Our target is a CENP-V/GFA domain-containing protein from Pseudomonadota: MNMYTGSCLCGGVAFEIDGELEPIQVCHCQQCRKAQGTALVTNIPVETTQLRWVRGEDLLKGYESTPGKQRVFCRECGSPVLSRLESLPGVVRIRAGLLNEALVTRPAFHFYVDSACNWWSIDDDLPQYPAGRS

Our starting binder is a nanobody, numbered sequentially along its chain: DVQLQASGGGSVQAGGSLRLSCVASQNDEPAYLMGWYRQVPGSQRERVALITETRIEYAGSVEGRFTISRDNAKNSIYLQMNNLKPEDSAVYYCRAIFPFIYWGQGTQVTVSS

Computed backbone of the complex, before any changes:
């Protein structure tokens, strides 16, 4: 079965993803850490043609963290949901932690590791990309 | 901007070989993940092969016959397709992740019996 469901903490936002999921991306950048209050963030890029809002699309609020990039969350409970680029409206990056089913997909790489926190360490053998050196 | 251009498609008899290539037209940064997909009319795109810096994966239907490879100096990936079968006929697309998804234009592969 290639149908996945997800929801925010309060359940007010709910969505479905139809089809195979891309490999999970592990982001260590400071914006991700601040936006979610975590050591890292796990994201899955999803084409908007795969994504259907079941409930609560009107509860979504965006924060423009850099020009042309929005971090979208449920305004009722604060759960981060996705990020999107204005220049690429057909793709979003969903926060993997919102998915309800057991996943077949797995992490593929870490990026922005130069910004990683010092209290959590990577102990897998996945590629690590420093990124964000400018 | 990320731009991907796929080439190398064409017509070949069953049992033949083709080599597809895809060039990224972005600065010297490699994609985190690249791959080849294919689509026949009326069907969804199917993953054929995927490559990261450390891993390669193939669909079961092409394993042993297709080889994906990467040339970072040219920002390119390739798909060597050997022992081609009529069911391999499709439009082939390359795809890159930066970390959003970017698709190349397709290239037609036609395998006649």
């Amino acid at each position: 079965m290639n149908m996945y469901t997800g929801s925010c903490l309060c359940g007010g936002v709910a969505f479905e993803i139809d089809g195979e999921l891309e490999p999970i991306q592990v982001c260590h950048c400071q914006q991700c850490r601040k936006a979610q209050g975590t050591a890292l963030v796990t994201n899955i890029p999803v084409e908007t043609t795969q994504l259907r809002w079941v409930r609560g699309e009107d509860l979504l609020k965006g924060y423009e963290s850099t020009p042309g990039k929005q971090r979208v969350f449920c305004r009722e409970c604060g759960s981060p949901v996705l990020s999107r680029l204005e220049s690429l409206p057909g793709v979003v990056r969903i926060r993997a932690g919102l998915l309800n089913e057991a996943l077949v997909t797995r992490p593929a790489f870490h990026f922005y590791v130069d910004s990683a926190c010092n209290w959590w360490s990577i102990d897998d053998d996945l590629p690590q990309y420093p990124a964000g050196r400018s | 901007d990320v731009q991907l251009q796929a080439s190398g498609g064409g017509s070949v008899q069953a049992g033949g070989s083709l080599r597809l290539s895809c060039v990224a037209s972005q600065n010297d940064e490699p994609a985190y993940l690249m791959g080849w997909y294919r689509q026949v009319p009326g069907s969804q795109r199917e993953r054929v092969a995927l490559i990261t810096e450390t891993r390669i994966e193939y669909a079961g239907s092409v394993e042993g016959r297709f080889t994906i490879s990467r040339d970072n100096a040219k920002n390119s990936i390739y798909l060597q397709m050997n022992n081609l079968k009529p069911e391999d006929s499709a439009v082939y697309y390359c795809r890159a992740i930066f970390p959003f998804i970017y698709w190349g234009q397709g290239t037609q592969v036609t395998v006649s019996s």

Let's look at the site. The binder's CDR3 lies against a largely nonpolar patch of the target that includes Pro45, Leu85, Leu88 and Val91. From CDR1, Tyr32 meets the target's aromatic Phe109, Phe111 and Tyr129, while binder Arg47 and Arg95 form salt bridges with target Glu22.

Every structure and outcome here is computed, and none has been measured in a laboratory. Each step alters the best design so far, the incumbent, and is compared with it.

## Step 1: Positions 98 and 100

We begin in CDR3 with Phe98Tyr and Phe100Gly, which together are predicted to stabilize the complex. Phe100 sat among the target's Leu85, Leu88, Val91 and Arg93; glycine only grazes that patch. Position 98, previously without a steady contact, now hydrogen-bonds through its backbone to target Arg93, and binder Gln44 reaches target Asp18. Perhaps the loop settles differently, though we cannot credit either change alone. This becomes the incumbent.

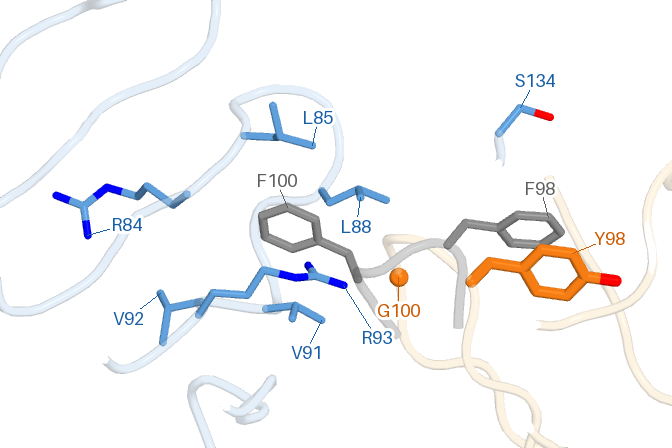
Phe100Gly and Phe98Tyr near target Leu85, Leu88, Val91 and Arg93, with old side chains gray, new ones orange and target residues blue. The close-ups each come from a single predicted structure, whose polar contacts are dashed; the description keeps to bonds found in a majority of the models.

## Step 2: Position 99

Pro99Ser, also in CDR3, leaves predicted binding about the same. Serine keeps proline's backbone hydrogen bond to target Arg93 and adds bonds to the backbone of target Arg133. These may merely replace bonds to water. We keep proline.

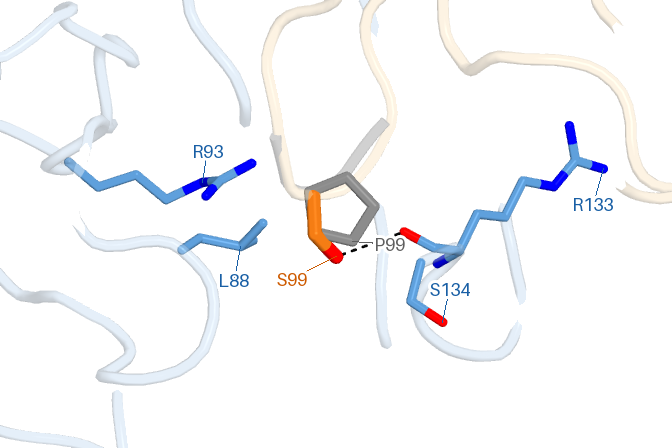
Pro99Ser with target Arg93, Arg133 and Ser134.

## Step 3: Positions 98 and 101

The CDR3 pair Tyr98Asn and Ile101Ser ranks far lower, and no reliable bound structure emerges. Ile101 covered target Pro45, Glu47 and Val91, which a small polar serine would probably do poorly. But losing the ring at 98 could matter too. We discard both.

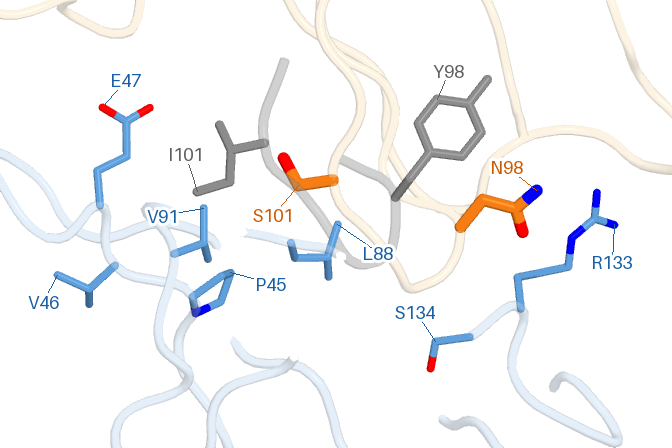
Ile101Ser and Tyr98Asn with target Pro45, Glu47, Val91 and Arg133.

## Step 4: Position 97

Ile97Arg is predicted to diminish binding sharply, leaving the docking uncertain. This CDR3 isoleucine rests against target Glu22, so a positive charge might look attractive. Yet binder Arg95 is already close by, and another long cation may crowd the spot. Isoleucine stays.

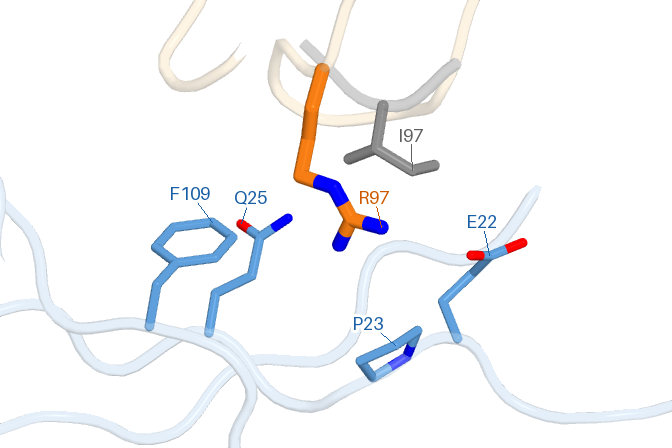
Ile97Arg beside target Glu22, Pro23, Gln25 and Phe109.

## Step 5: Positions 33 and 101

Swapping isomers, Leu33Ile in CDR1 and Ile101Leu in CDR3, is predicted to boost binding. Ile33 retains target Pro23 and Phe109 and adds Ala108. Leu101 retains target Pro45 and Val91, trading charged Glu47 for Val46. A closer nonpolar fit is plausible at either position, and we carry both forward.

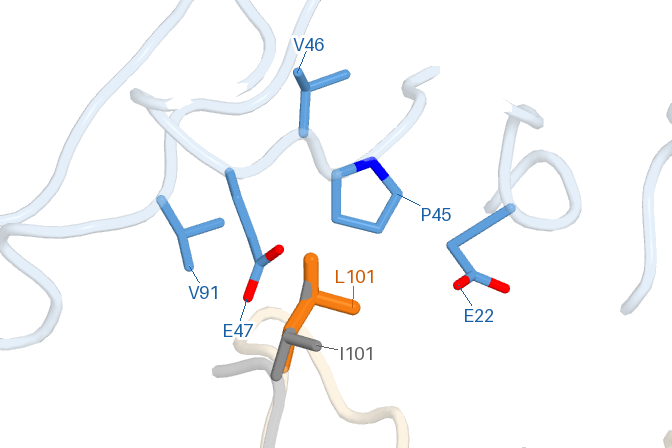
Ile101Leu with target Pro45, Val46, Glu47 and Val91.

## Step 6: Position 97

With Ile97Pro, the design ranks lower. Proline still touches target Glu22 and gains a backbone hydrogen bond to Gln25. Elsewhere, however, binder Tyr32 loses target Phe111 and its bond to Arg133, and binder Ile33 loses target Ala108. The rigid ring may shift CDR3 and disturb neighboring CDR1. The incumbent stands.

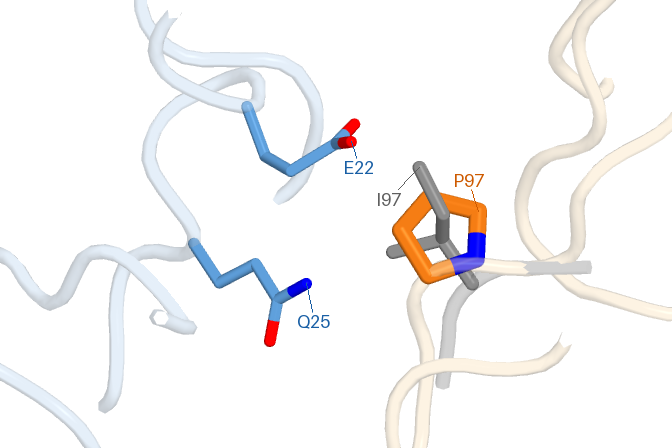
Ile97Pro beside target Glu22 and Gln25.

## Step 7: Positions 50 and 101

Together, Leu50Val and Leu101Val are predicted to destabilize the complex severely, and the binder cannot be placed with confidence. Leu50, in CDR2, touched target Pro23, while Leu101 reached Pro45, Val46 and Val91. Valine is nonpolar but shorter, so it may fall short at one site or both. The leucines remain.

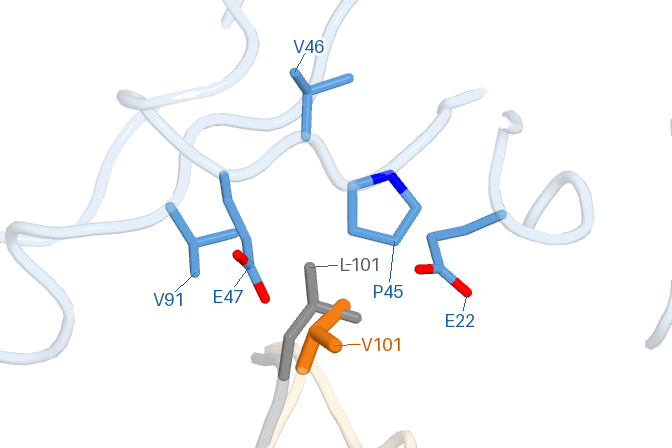
Leu101Val with target Pro45, Val46 and Val91.

## Step 8: Position 99

Pro99Asp ranks about level with the incumbent. Like serine, aspartate keeps the backbone bond to target Arg93 and bonds to the backbone of Arg133; it also lies against Gly132 and Ser134. Despite the nearby arginines, no salt bridge appears, so its charge seems to buy little. We leave it behind.

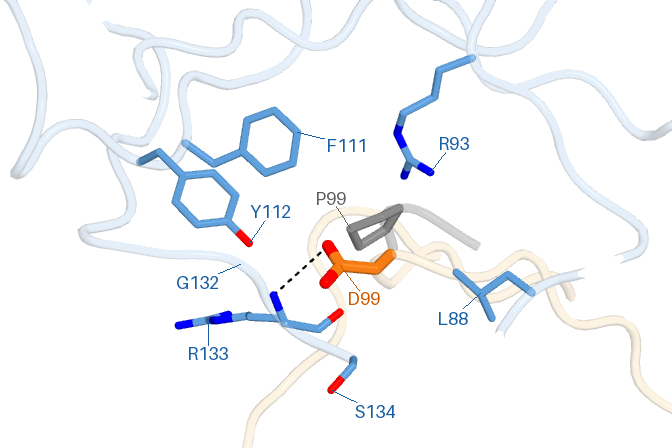
Pro99Asp among target Arg93, Gly132, Arg133 and Ser134.

## Step 9: Position 29

Glu29Asp, in CDR1, makes no appreciable difference to predicted binding. The shorter acid loses the salt bridge to target Arg133 but stays in contact and gains a hydrogen bond through its backbone. That bridge therefore looks replaceable. We retain glutamate.

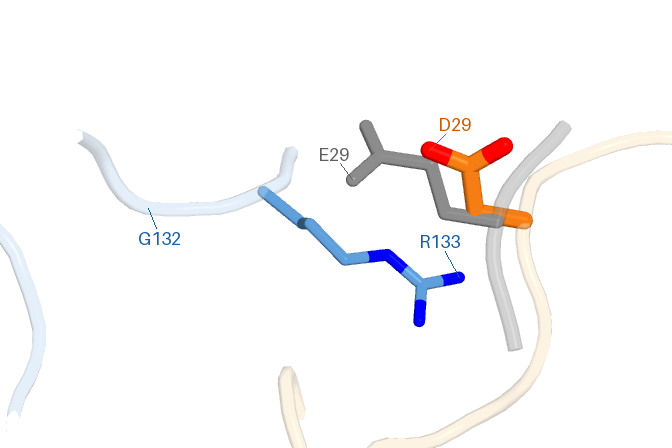
Glu29Asp beside target Gly132 and Arg133.

## Step 10: Positions 29 and 97

Combining Glu29Pro with Ile97Trp ranks much lower and yields no trustworthy arrangement of the complex. Proline cannot form the salt bridge with target Arg133 and restricts the CDR1 backbone, while tryptophan may be too bulky beside target Glu22. Either could be responsible, and neither is kept.

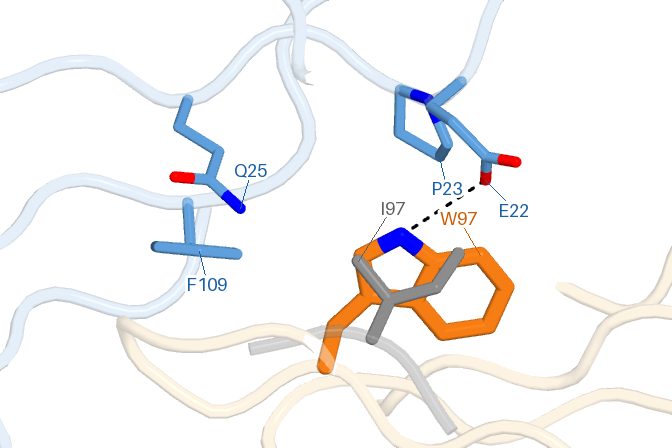
Ile97Trp near target Glu22, Pro23, Gln25 and Phe109.

## Step 11: Position 95

On its own, Arg95Ile is predicted to destabilize the complex greatly, with no dependable binding geometry. From the base of CDR3, this arginine formed salt bridges with target Glu22 and Glu47. Isoleucine offers those acids neither charge nor hydrogen bonds, a likely reason for the loss. Arginine stays.

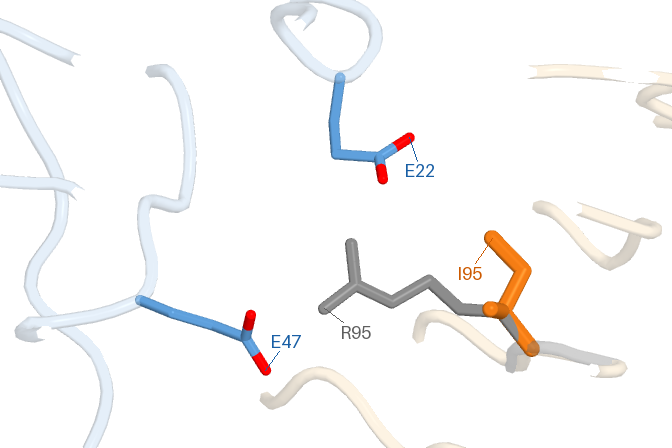
Arg95Ile, laid onto the earlier design's pose, with target Glu22 and Glu47.

## Step 12: Positions 29 and 32

Two CDR1 changes, Glu29Gln and Tyr32Gln, are predicted to diminish binding. Gln29 touches target Arg133 without a salt bridge. Gln32 keeps target Phe109 and Tyr129 but loses tyrosine's contacts with Phe111 and Arg133. Since the bridge seemed replaceable earlier, the missing aromatic ring is the likelier cause, though it is not tested alone. We drop the pair.

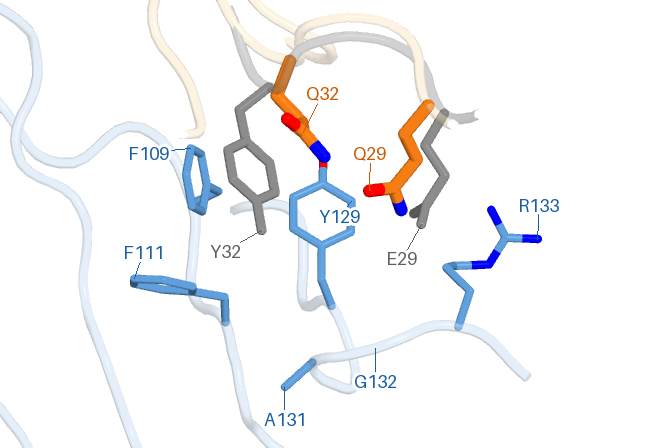
Tyr32Gln and Glu29Gln with target Phe109, Phe111, Tyr129 and Arg133.

## Step 13: Position 50

The ranking is essentially unchanged by Leu50Tyr. The larger side chain keeps target Pro23 and reaches Ala108, and binder Glu53 gains a salt bridge to target Arg133. Meanwhile, binder Leu101 loses target Val46 and binder Tyr98 loses target Ser134. Gains and losses may cancel. The incumbent holds.

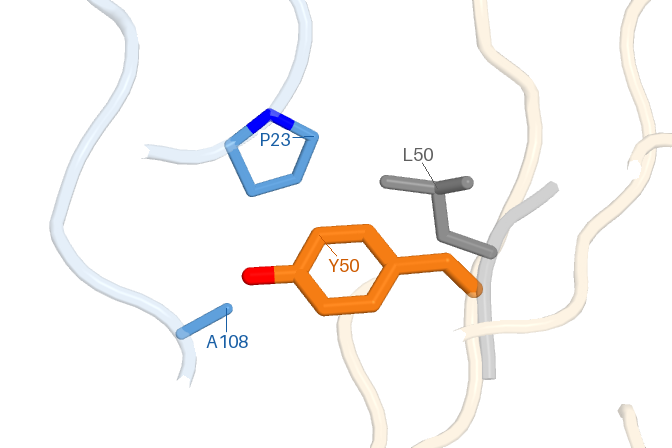
Leu50Tyr beside target Pro23 and Ala108.

## Step 14: Position 99

Pro99Ile ranks higher. Isoleucine preserves the backbone bond to target Arg93 and, unlike proline, pairs with the backbone of Arg133. It also nestles against Arg93, Phe111, Gly132, Arg133 and Ser134. Serine and aspartate made that backbone pairing without benefit, so the advantage probably comes from nonpolar contact with Phe111 and Arg93. We have a new incumbent.

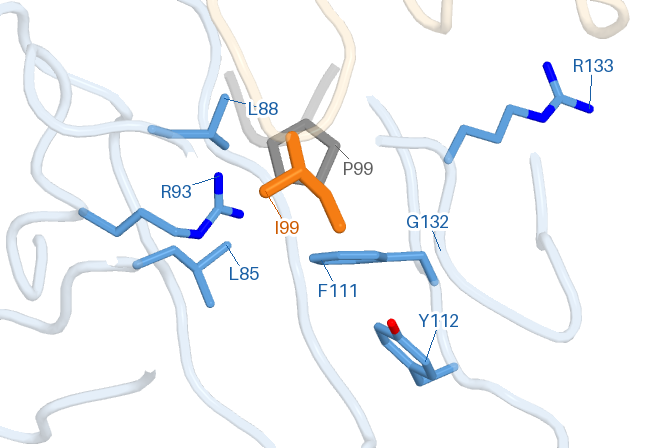
Pro99Ile among target Arg93, Phe111, Gly132 and Arg133.

## Step 15: Positions 95 and 100

Arg95Gln with Gly100Leu is predicted to destabilize the complex. Glutamine hydrogen-bonds to target Glu22, but the salt bridges to Glu22 and Glu47 disappear. Leucine reaches target Leu85, Leu88, Arg93 and Ser134, far more than glycine did, while CDR1 loosens its contact with target Arg133 and Phe111. The lost charge fits what we saw with Arg95Ile, although added bulk at 100 may contribute. Neither change is adopted.

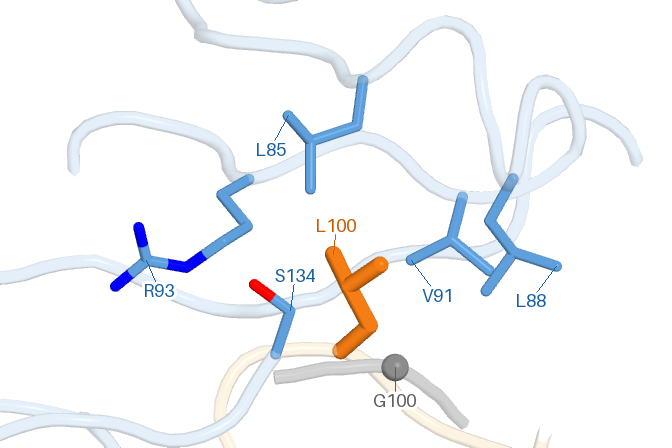
Gly100Leu with target Leu85, Leu88, Arg93 and Ser134.

## What this target asks of a binder

Our best design comes from step 14 and carries Leu33Ile, Phe98Tyr, Pro99Ile, Phe100Gly and Ile101Leu. It ranks far higher than the start, with a confidently predicted interface.

Its sequence is: DVQLQASGGGSVQAGGSLRLSCVASQNDEPAYIMGWYRQVPGSQRERVALITETRIEYAGSVEGRFTISRDNAKNSIYLQMNNLKPEDSAVYYCRAIYIGLYWGQGTQVTVSS

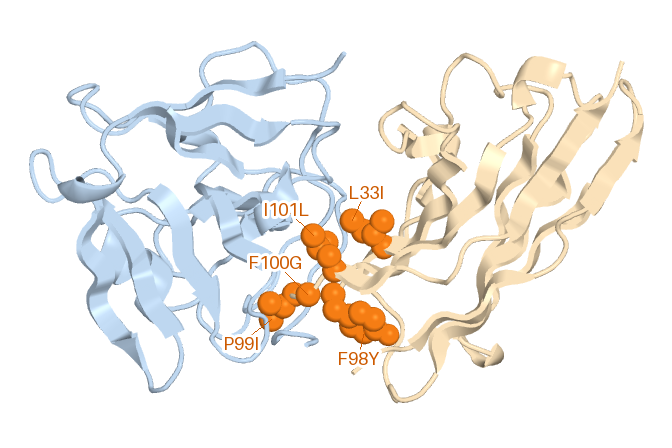
The whole final complex, with the target pale blue, the binder pale orange and side chains that differ from the start as orange spheres.

The predictions favor a positive charge at binder position 95, facing target Glu22 and Glu47, with binder Arg47 also engaging Glu22. They favor medium-sized nonpolar side chains in CDR3: isoleucine at 97, isoleucine at 99 against target Arg93 and Phe111, and leucine at 101 over target Pro45, Val46 and Val91.

With less certainty, because these changes come in pairs, they favor tyrosine at 32 against the target's aromatic patch, isoleucine at 33 by target Pro23, and tyrosine at 98 with glycine at 100. Positions 29 and 50 have some latitude, accepting aspartate and tyrosine respectively.

They argue against removing the charge at 95, placing arginine or proline at 97, and probably shortening the side chain at 101. Extra polar contacts at 99 bring no predicted gain unaided; that spot seems to want nonpolar surface as well.